The nanobody covered a largely nonpolar surface of serine acetyltransferase from an unclassified Methylobacterium, made up of short strands and the loops beside them. All structures and binding effects described here were computed, and none was measured.

Target sequence: MSSKWVLSWSQMRDGLRADKEHWKRRGISLPQLHRGYHAIVLYRLARLAHECGFKFIGWGIWIFNNIWTKADLPPSSKIGRGLFLPHPIGVVISGAIGCNAYIGMQVGVGGLLKAPERDIGGGPGLPVIGNNVIIEPRVLVLGLVQISDNITINPGSIILNDINQNNQI

Starting nanobody: EVQLVESGGGLVQPGGSLRLSCAASGRTSSIDVMGWFRQAPGQEREFVALIILIGDVTDYSDSAKGRFTISRDNAKNTVYLQMNSLKPEDTGVYFCAAQTLRGGFKYYWGQGTQVTVSS

Predicted starting complex, target first:
């Protein structure tokens, strides 16, 4: 088996289940009432449409998500399960983020003007962020940056270089 | 949309200095990063310098470090590249670039200004 459609549906359902569980662990009993949770659901729907070959539908969902939540979560971004995004305003994520991430408001993850078009796993010129990271509000992670698992990034930081447990700031 | 216009290029002798300017117009409030690239004939465009507008965080290529300085005038939506101790290998067309993060990774380029370092 397995058509791409069945796998994509399964991945989306698993993702949404993990998202809901993370939100409940954060003390939010009804995540569906929060615009941050809407942003996650809309991102995963847009990604499903994109992966199933309906990319114009995926773009439409992406645009609606941006209007509704003020987050910019392109379907090309690779966001793992269990995302916690309590305040979606001003959030931009292009690249790859692992599972169980906490993303604060006004966080920007994306390419940087100087980067060569090399792809380290998040798309050409885009960051790769590991599992269980905590990215506090107003952080910028830009360019060919790799952030290891279990890292916490303090509010307002601008990250232009790799971070691991040995150089954690 | 964002439009970028470069100025300040020209012919200069080795060891000389030039100051390039890049004026941004249009939807300039959405710009997060500005920078400079250069391209010699037959070669790929290469990074020279950038400035991240929030916090004025700068970064330079290895060839630019210590000789070039990027700065900006927030009131005029203008970014400058001060180039000192110029070498013949600095010759090329210098392009201003801008980057927005909101709405994806949109890049804007100017038309370029020629810099020639020759005796």
């Amino acid at each position: 088996m397995s058509s791409k459609w069945v796998l994509s549906w399964s991945q989306m359902r698993d993702g949404l289940r993990a998202d809901k569980e993370h939100w409940k662990r954060r003390g939010i009993s009804l995540p569906q009432l929060h615009r941050g949770y809407h942003a996650i659901v809309l991102y995963r729907l847009a990604r499903l449409a994109h992966e199933c070959g309906f990319k114009f539908i995926g773009w439409g969902i992406w645009i609606f998500n941006n209007i509704w939540t003020k987050a910019d979560l392109p379907p090309s971004s690779k966001i793992g399960r269990g995302l916690f995004l309590p305040h979606p305003i001003g959030v931009v994520i292009s690249g790859a983020i692992g599972c169980n991430a906490y993303i604060g408001m006004q966080v920007g993850v994306g390419g940087l003007l100087k980067a060569p078009e090399r792809d380290i796993g998040g798309g050409p010129g885009l960051p790769v962020i590991g599992n269980n990271v905590i990215i506090e509000p107003r952080v910028l992670v830009l360019g060919l940056v790799q952030i290891s698992d279990n890292i916490t990034i303090n509010p307002g930081s601008i990250i232009l270089n790799d971070i691991n447990q040995n150089n954690q700031i | 949309e964002v439009q970028l216009v470069e100025s300040g290029g020209g012919l200069v002798q080795p060891g000389g200095s030039l100051r390039l300017s890049c004026a941004a117009s249009g939807r300039t409030s959405s710009i997060d990063v500005m920078g400079w690239f250069r391209q010699a004939p037959g070669q790929e465009r290469e990074f020279v310098a950038l400035i991240i507008l929030i916090g004025d965080v700068t970064d330079y290529s290895d060839s630019a470090k210590g000789r070039f300085t990027i700065s900006r005038d927030n009131a005029k939506n203008t970014v400058y590249l001060q180039m000192n101790s110029l070498k013949p290998e600095d010759t090329g067309v210098y392009f201003c670039a801008a980057q927005t993060l909101r709405g994806g990774f949109k890049y804007y380029w100017g038309q370029g200004t020629q810099v020639t370092v020759s005796s």

Residues are numbered sequentially along each chain, without an antibody scheme. At the outset, the binder's CDRs and framework residues F37 and F47 gathered around the target's L112, L113 and K114 loop. CDR2 also reached target I158 and L160, and CDR3 reached target D72 and L142. Each trial was compared with the parent sequence, the best design up to that point.

## Trial 1: V33->I

In CDR1, V33 rested against target L112 and L113. Once V33->I was introduced, the binder was predicted to be neither tighter nor weaker, and the parent sequence was kept. Isoleucine retained only L113, while packing against target K114 shifted from binder D59 to F37. The extra carbon apparently redistributed contacts without net benefit.

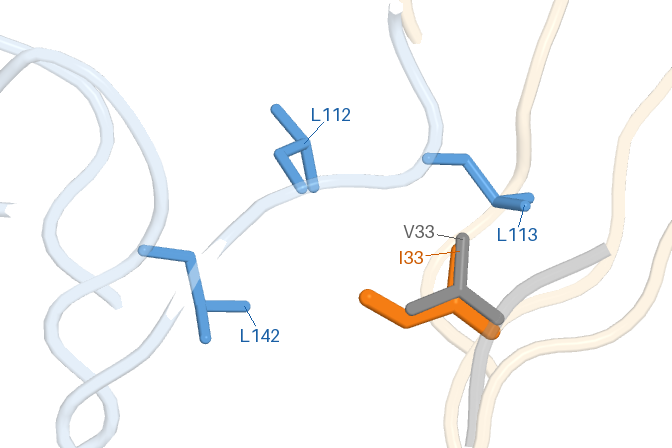
V33->I beside target L112, L113 and L142, with the old side chain gray, the new one orange and target residues blue. The close-ups each come from a single predicted structure, whose polar contacts are dashed; the text counts only contacts that most of the models share.

## Trial 2: I54->H + F105->L

I54 in CDR2 grazed target L140 and I158, and F105 in CDR3 lay over target V109, G110 and G111. Swapped into the parent sequence, I54->H + F105->L did not appreciably alter predicted binding and was not retained. H54 settled against target L140, whereas L105 made only glancing contacts. A gain may have offset a loss, or neither may have mattered much.

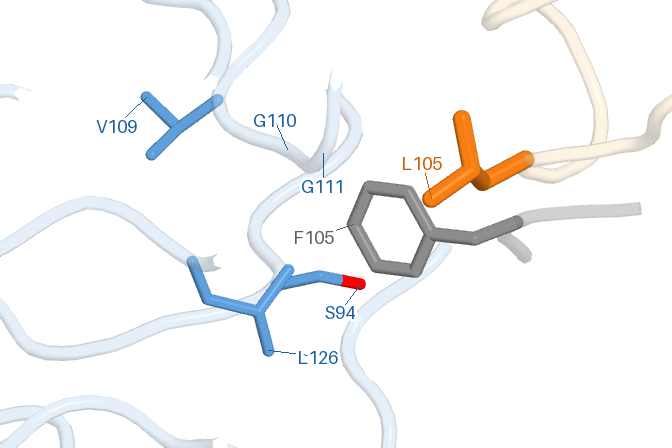
F105->L with target S94, V109, G110, G111 and L126.

## Trial 3: F105->Q

The ring of binder F105 covered target V109, G110 and G111. Under the F105->Q variant, the modelled interaction was favoured, and this became the parent sequence. Q105 only brushed target G110 and G111, but binder L101 gained target V92. Glycines leave backbone exposed, which may suit a flexible amide better than an aromatic ring, although no new hydrogen bond appeared here.

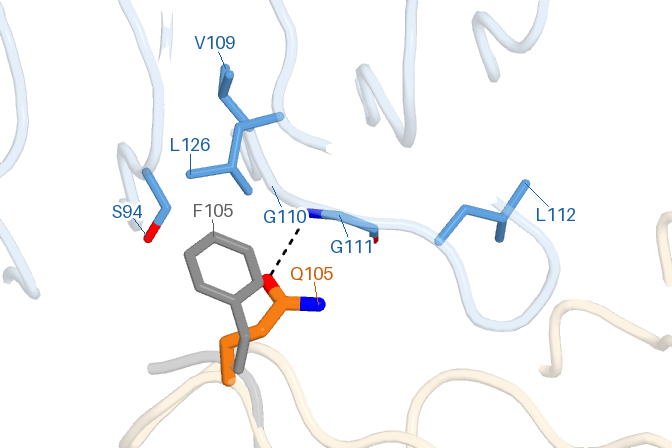
F105->Q with target S94, V109 to L112 and L126.

## Trial 4: L50->M + R102->L

L50 in CDR2 sat against target L112 and K114, while R102 in CDR3 skimmed target G90, V92, Q106 and L140. Under L50->M + R102->L, predicted affinity went down, and both were discarded. M50 kept the same partners, and L102 lay loosely near target N66 and D72. The contacts did not explain the decline or assign it to either mutation.

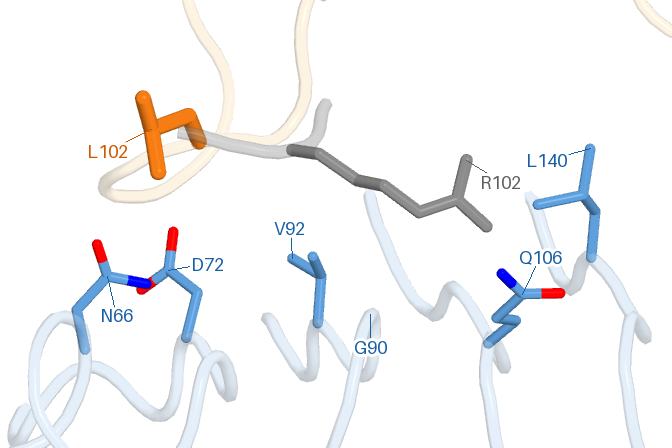
R102->L with target N66, D72, G90, V92, Q106 and L140.

## Trial 5: V57->S

V57 in CDR2 lightly contacted target I158 and L160. When V57->S was applied, computed binding fell, so valine stayed. Serine had no persistent partner on the target. Even light nonpolar cover of these aliphatic side chains seemed useful, and a small hydroxyl group would supply little of it.

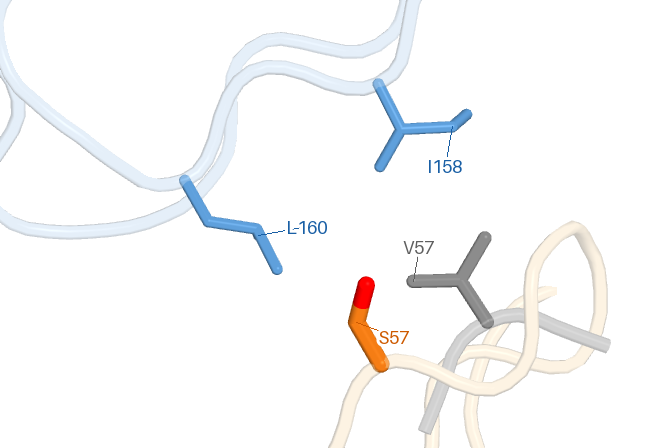
V57->S near target I158 and L160.

## Trial 6: L50->V

Binder L50 bridged target L112 and K114. Once L50->V was introduced, the design became a weaker predicted binder and was set aside. Valine only grazed target L112 and L113, and binder L101 lost target V92. The shorter side chain probably could not span the gap that leucine filled.

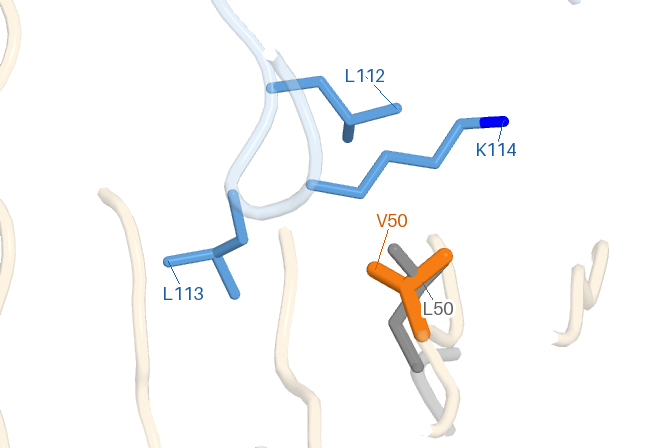
L50->V with target L112, L113 and K114.

## Trial 7: G35->D + Y107->E

G35 in CDR1 was marginally in contact with target L113, and Y107 in CDR3 leaned on the same leucine. Swapped into the parent sequence, G35->D + Y107->E boosted predicted binding, and both were carried forward alongside Q105.

D35 and E107 each lay against target L113, while binder V33 and A97 lost contact with it and Q99 lost its hydrogen bond to that residue's backbone. Leucine offers acids no charge to pair with, so the gain may have reflected a reshaped pocket. Neither mutation could be credited separately.

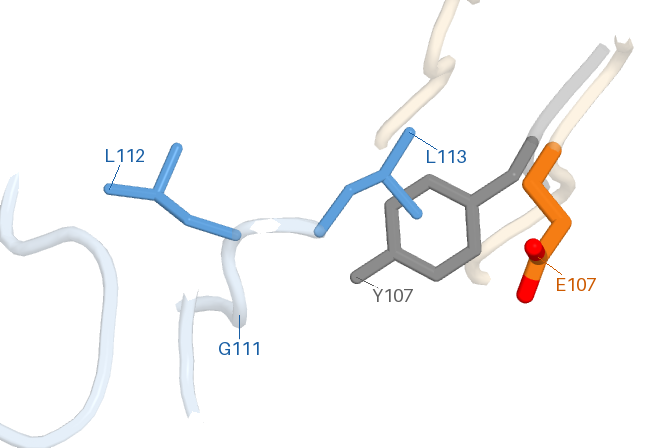
Y107->E with target G111, L112 and L113.

## Trial 8: D35->N

Binder D35 flanked target L113. Under the D35->N variant, the predicted interaction was essentially unaffected, and aspartate was kept. Asparagine, similar in shape but neutral, made the same contact, suggesting that negative charge was not required here.

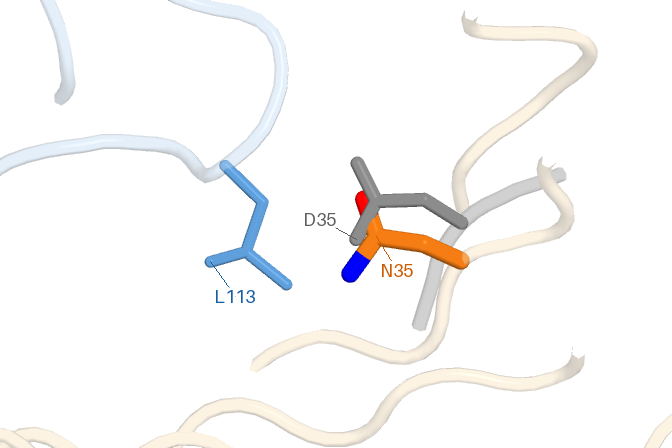
D35->N next to target L113.

## Trial 9: V33->Y + V57->G

Binder V33 contacted target L112, and binder V57 contacted target I158. Under V33->Y + V57->G, predicted affinity dropped steeply, and the pair was rejected. Y33 hydrogen-bonded to the backbone of target G111 and met L112 and L142. However, G57 scarcely reached target I158, and binder I52 lost target L160. Lost nonpolar cover would agree with the V57->S result, though the bulky tyrosine may also have contributed.

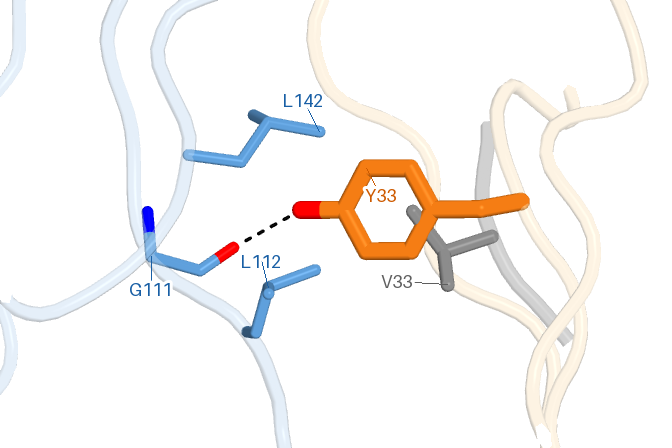
V33->Y with target G111, L112 and L142.

## Trial 10: G103->R + Q105->K

In this parent sequence, CDR3 residue G103 had no lasting target contact, and Q105 just reached target S94. When G103->R + Q105->K was applied, computed binding stayed about flat, and neither was adopted. Both basic side chains lacked a stable partner despite the nearby target D72, so they probably remained in solvent.

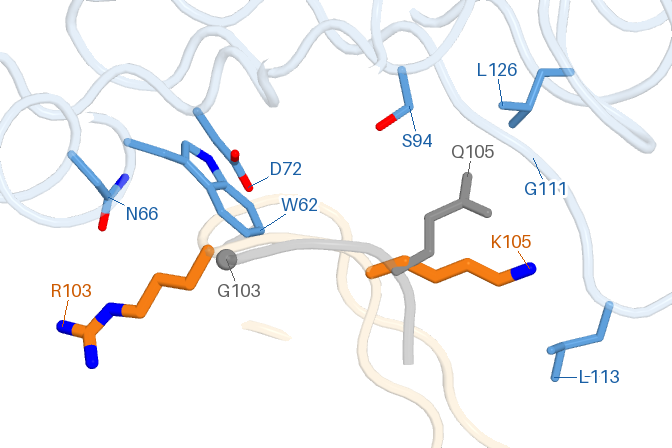
G103->R + Q105->K with target W62, N66, D72, S94, G111, L113 and L126.

## Trial 11: V33->Y + Q105->L

Binder V33 adjoined target L112, and binder Q105 brushed target S94. Once V33->Y + Q105->L was introduced, the binder was predicted to be weaker, and the parent sequence stood.

Y33 kept target L112 and hydrogen-bonded to the backbone of G111 and L113, and binder R102 bonded to the backbone of target G90. L105 found no regular partner, and binder F37 lost target K114. Added hydrogen bonds thus did not ensure a better prediction. Tyrosine may have crowded the loop, but it was never tested alone.

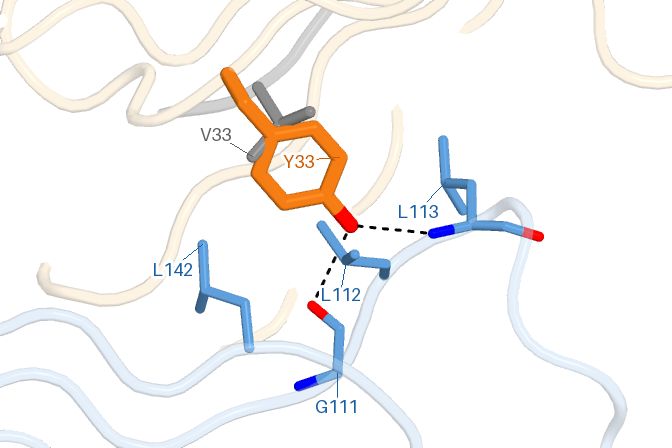
V33->Y with target G111, L112, L113 and L142.

## Trial 12: L50->V + D59->P

In CDR2, L50 lay against target L112 and K114, and D59 formed a salt bridge with K114. Swapped into the parent sequence, L50->V + D59->P severely impaired predicted binding and was dropped. The binder could not be placed reliably, so its new contacts were unknown. Valine had already been unfavourable alone, and proline would remove the charge pair and might distort the binder's strand.

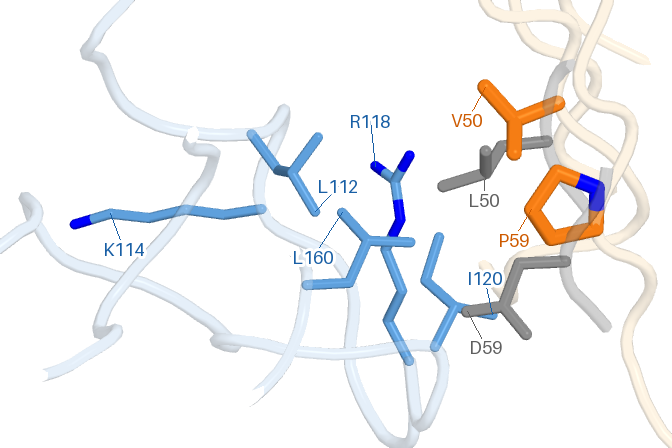
L50->V + D59->P with target L112, K114, R118, I120 and L160.

## Trial 13: L50->R

Binder L50 provided a nonpolar surface for target L112 and K114. Under the L50->R variant, the modelled interaction was strongly disfavoured, and leucine remained. Arginine kept target L112 and hydrogen-bonded to the L113 backbone, but lost K114. Binder F47 also lost that lysine, and V57 lost target I158. A long cation beside a lysine probably disturbed the surrounding fit.

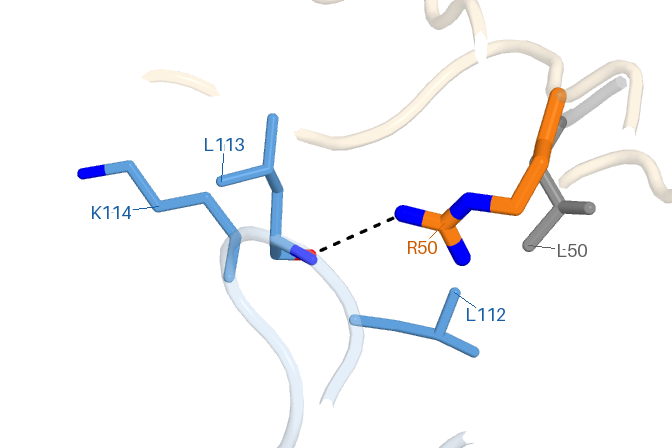
L50->R with target L112, L113 and K114.

## Trial 14: L50->D + A98->K

Binder L50 touched target L112 and K114, while A98 at the base of CDR3 grazed target L113. Under L50->D + A98->K, predicted affinity fell sharply, and neither was kept. No trustworthy binding arrangement emerged. Burying charges against the leucine pair was a plausible cost, although the two mutations could not be separated.

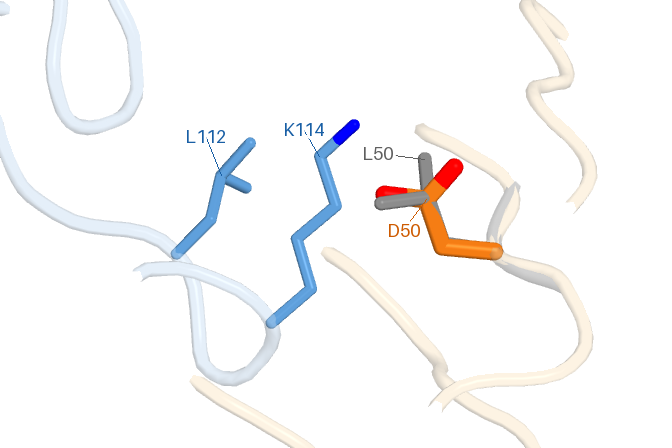
L50->D beside target L112 and K114, with the variant laid onto the earlier design's pose.

## Trial 15: R102->A

In CDR3, R102 pressed against target V92. When R102->A was applied, predicted binding rose substantially, and the mutation was retained. Alanine only skimmed target D72 and V92, and binder F37 lost target K114, but binder Q105 now sat against target S94 and hydrogen-bonded to the G111 backbone. Removing a bulky side chain probably let CDR3 settle. The earlier leucine, tested only with L50->M, may have been too large to allow this.

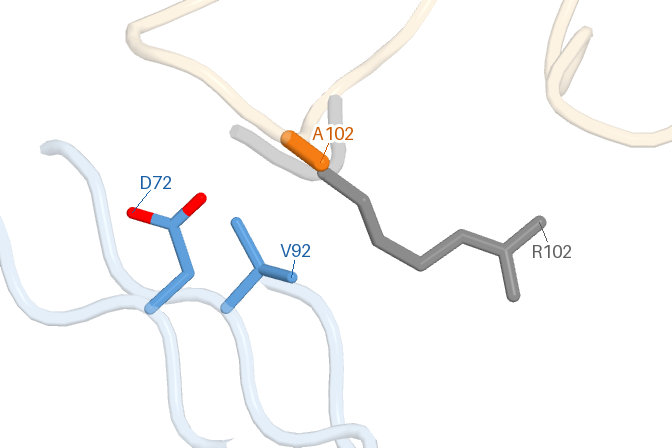
R102->A with target D72 and V92.

## The resulting design

The best design carried G35->D + R102->A + F105->Q + Y107->E. It was predicted to bind far better than the starting nanobody, and its interface was modelled with confidence.

Final sequence: EVQLVESGGGLVQPGGSLRLSCAASGRTSSIDVMDWFRQAPGQEREFVALIILIGDVTDYSDSAKGRFTISRDNAKNTVYLQMNSLKPEDTGVYFCAAQTLAGGQKEYWGQGTQVTVSS

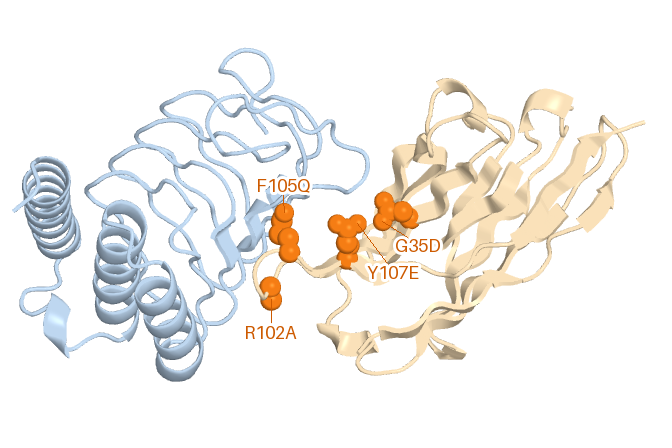
The whole final complex, with the target pale blue, the binder pale orange and side chains that differ from the start as orange spheres.

The predictions favoured a close fit around the target's L112 to K114 loop. Binder V33 and L50 covered L112; binder D35, F37 and E107 surrounded L113; and binder F47, L50 and the salt-bridging D59 held K114. Leucine was preferred at binder position 50, valine or isoleucine suited 33, and aspartate or asparagine suited 35. Nonpolar binder residues I52, V57 and L101 covered the patch formed by target L142, I158 and L160.

In CDR3, the predictions favoured a small residue at 102 and glutamine at 105, with binder Q99 and Q105 hydrogen-bonding to the backbone of target G111 and the backbone of binder G103 bonding to target D72. They argued against shortening or charging binder position 50 and against replacing V57 with a small or polar residue. Tyrosine at 33, proline at 59 and lysine at 98 also warranted caution, though each appeared only in paired mutations.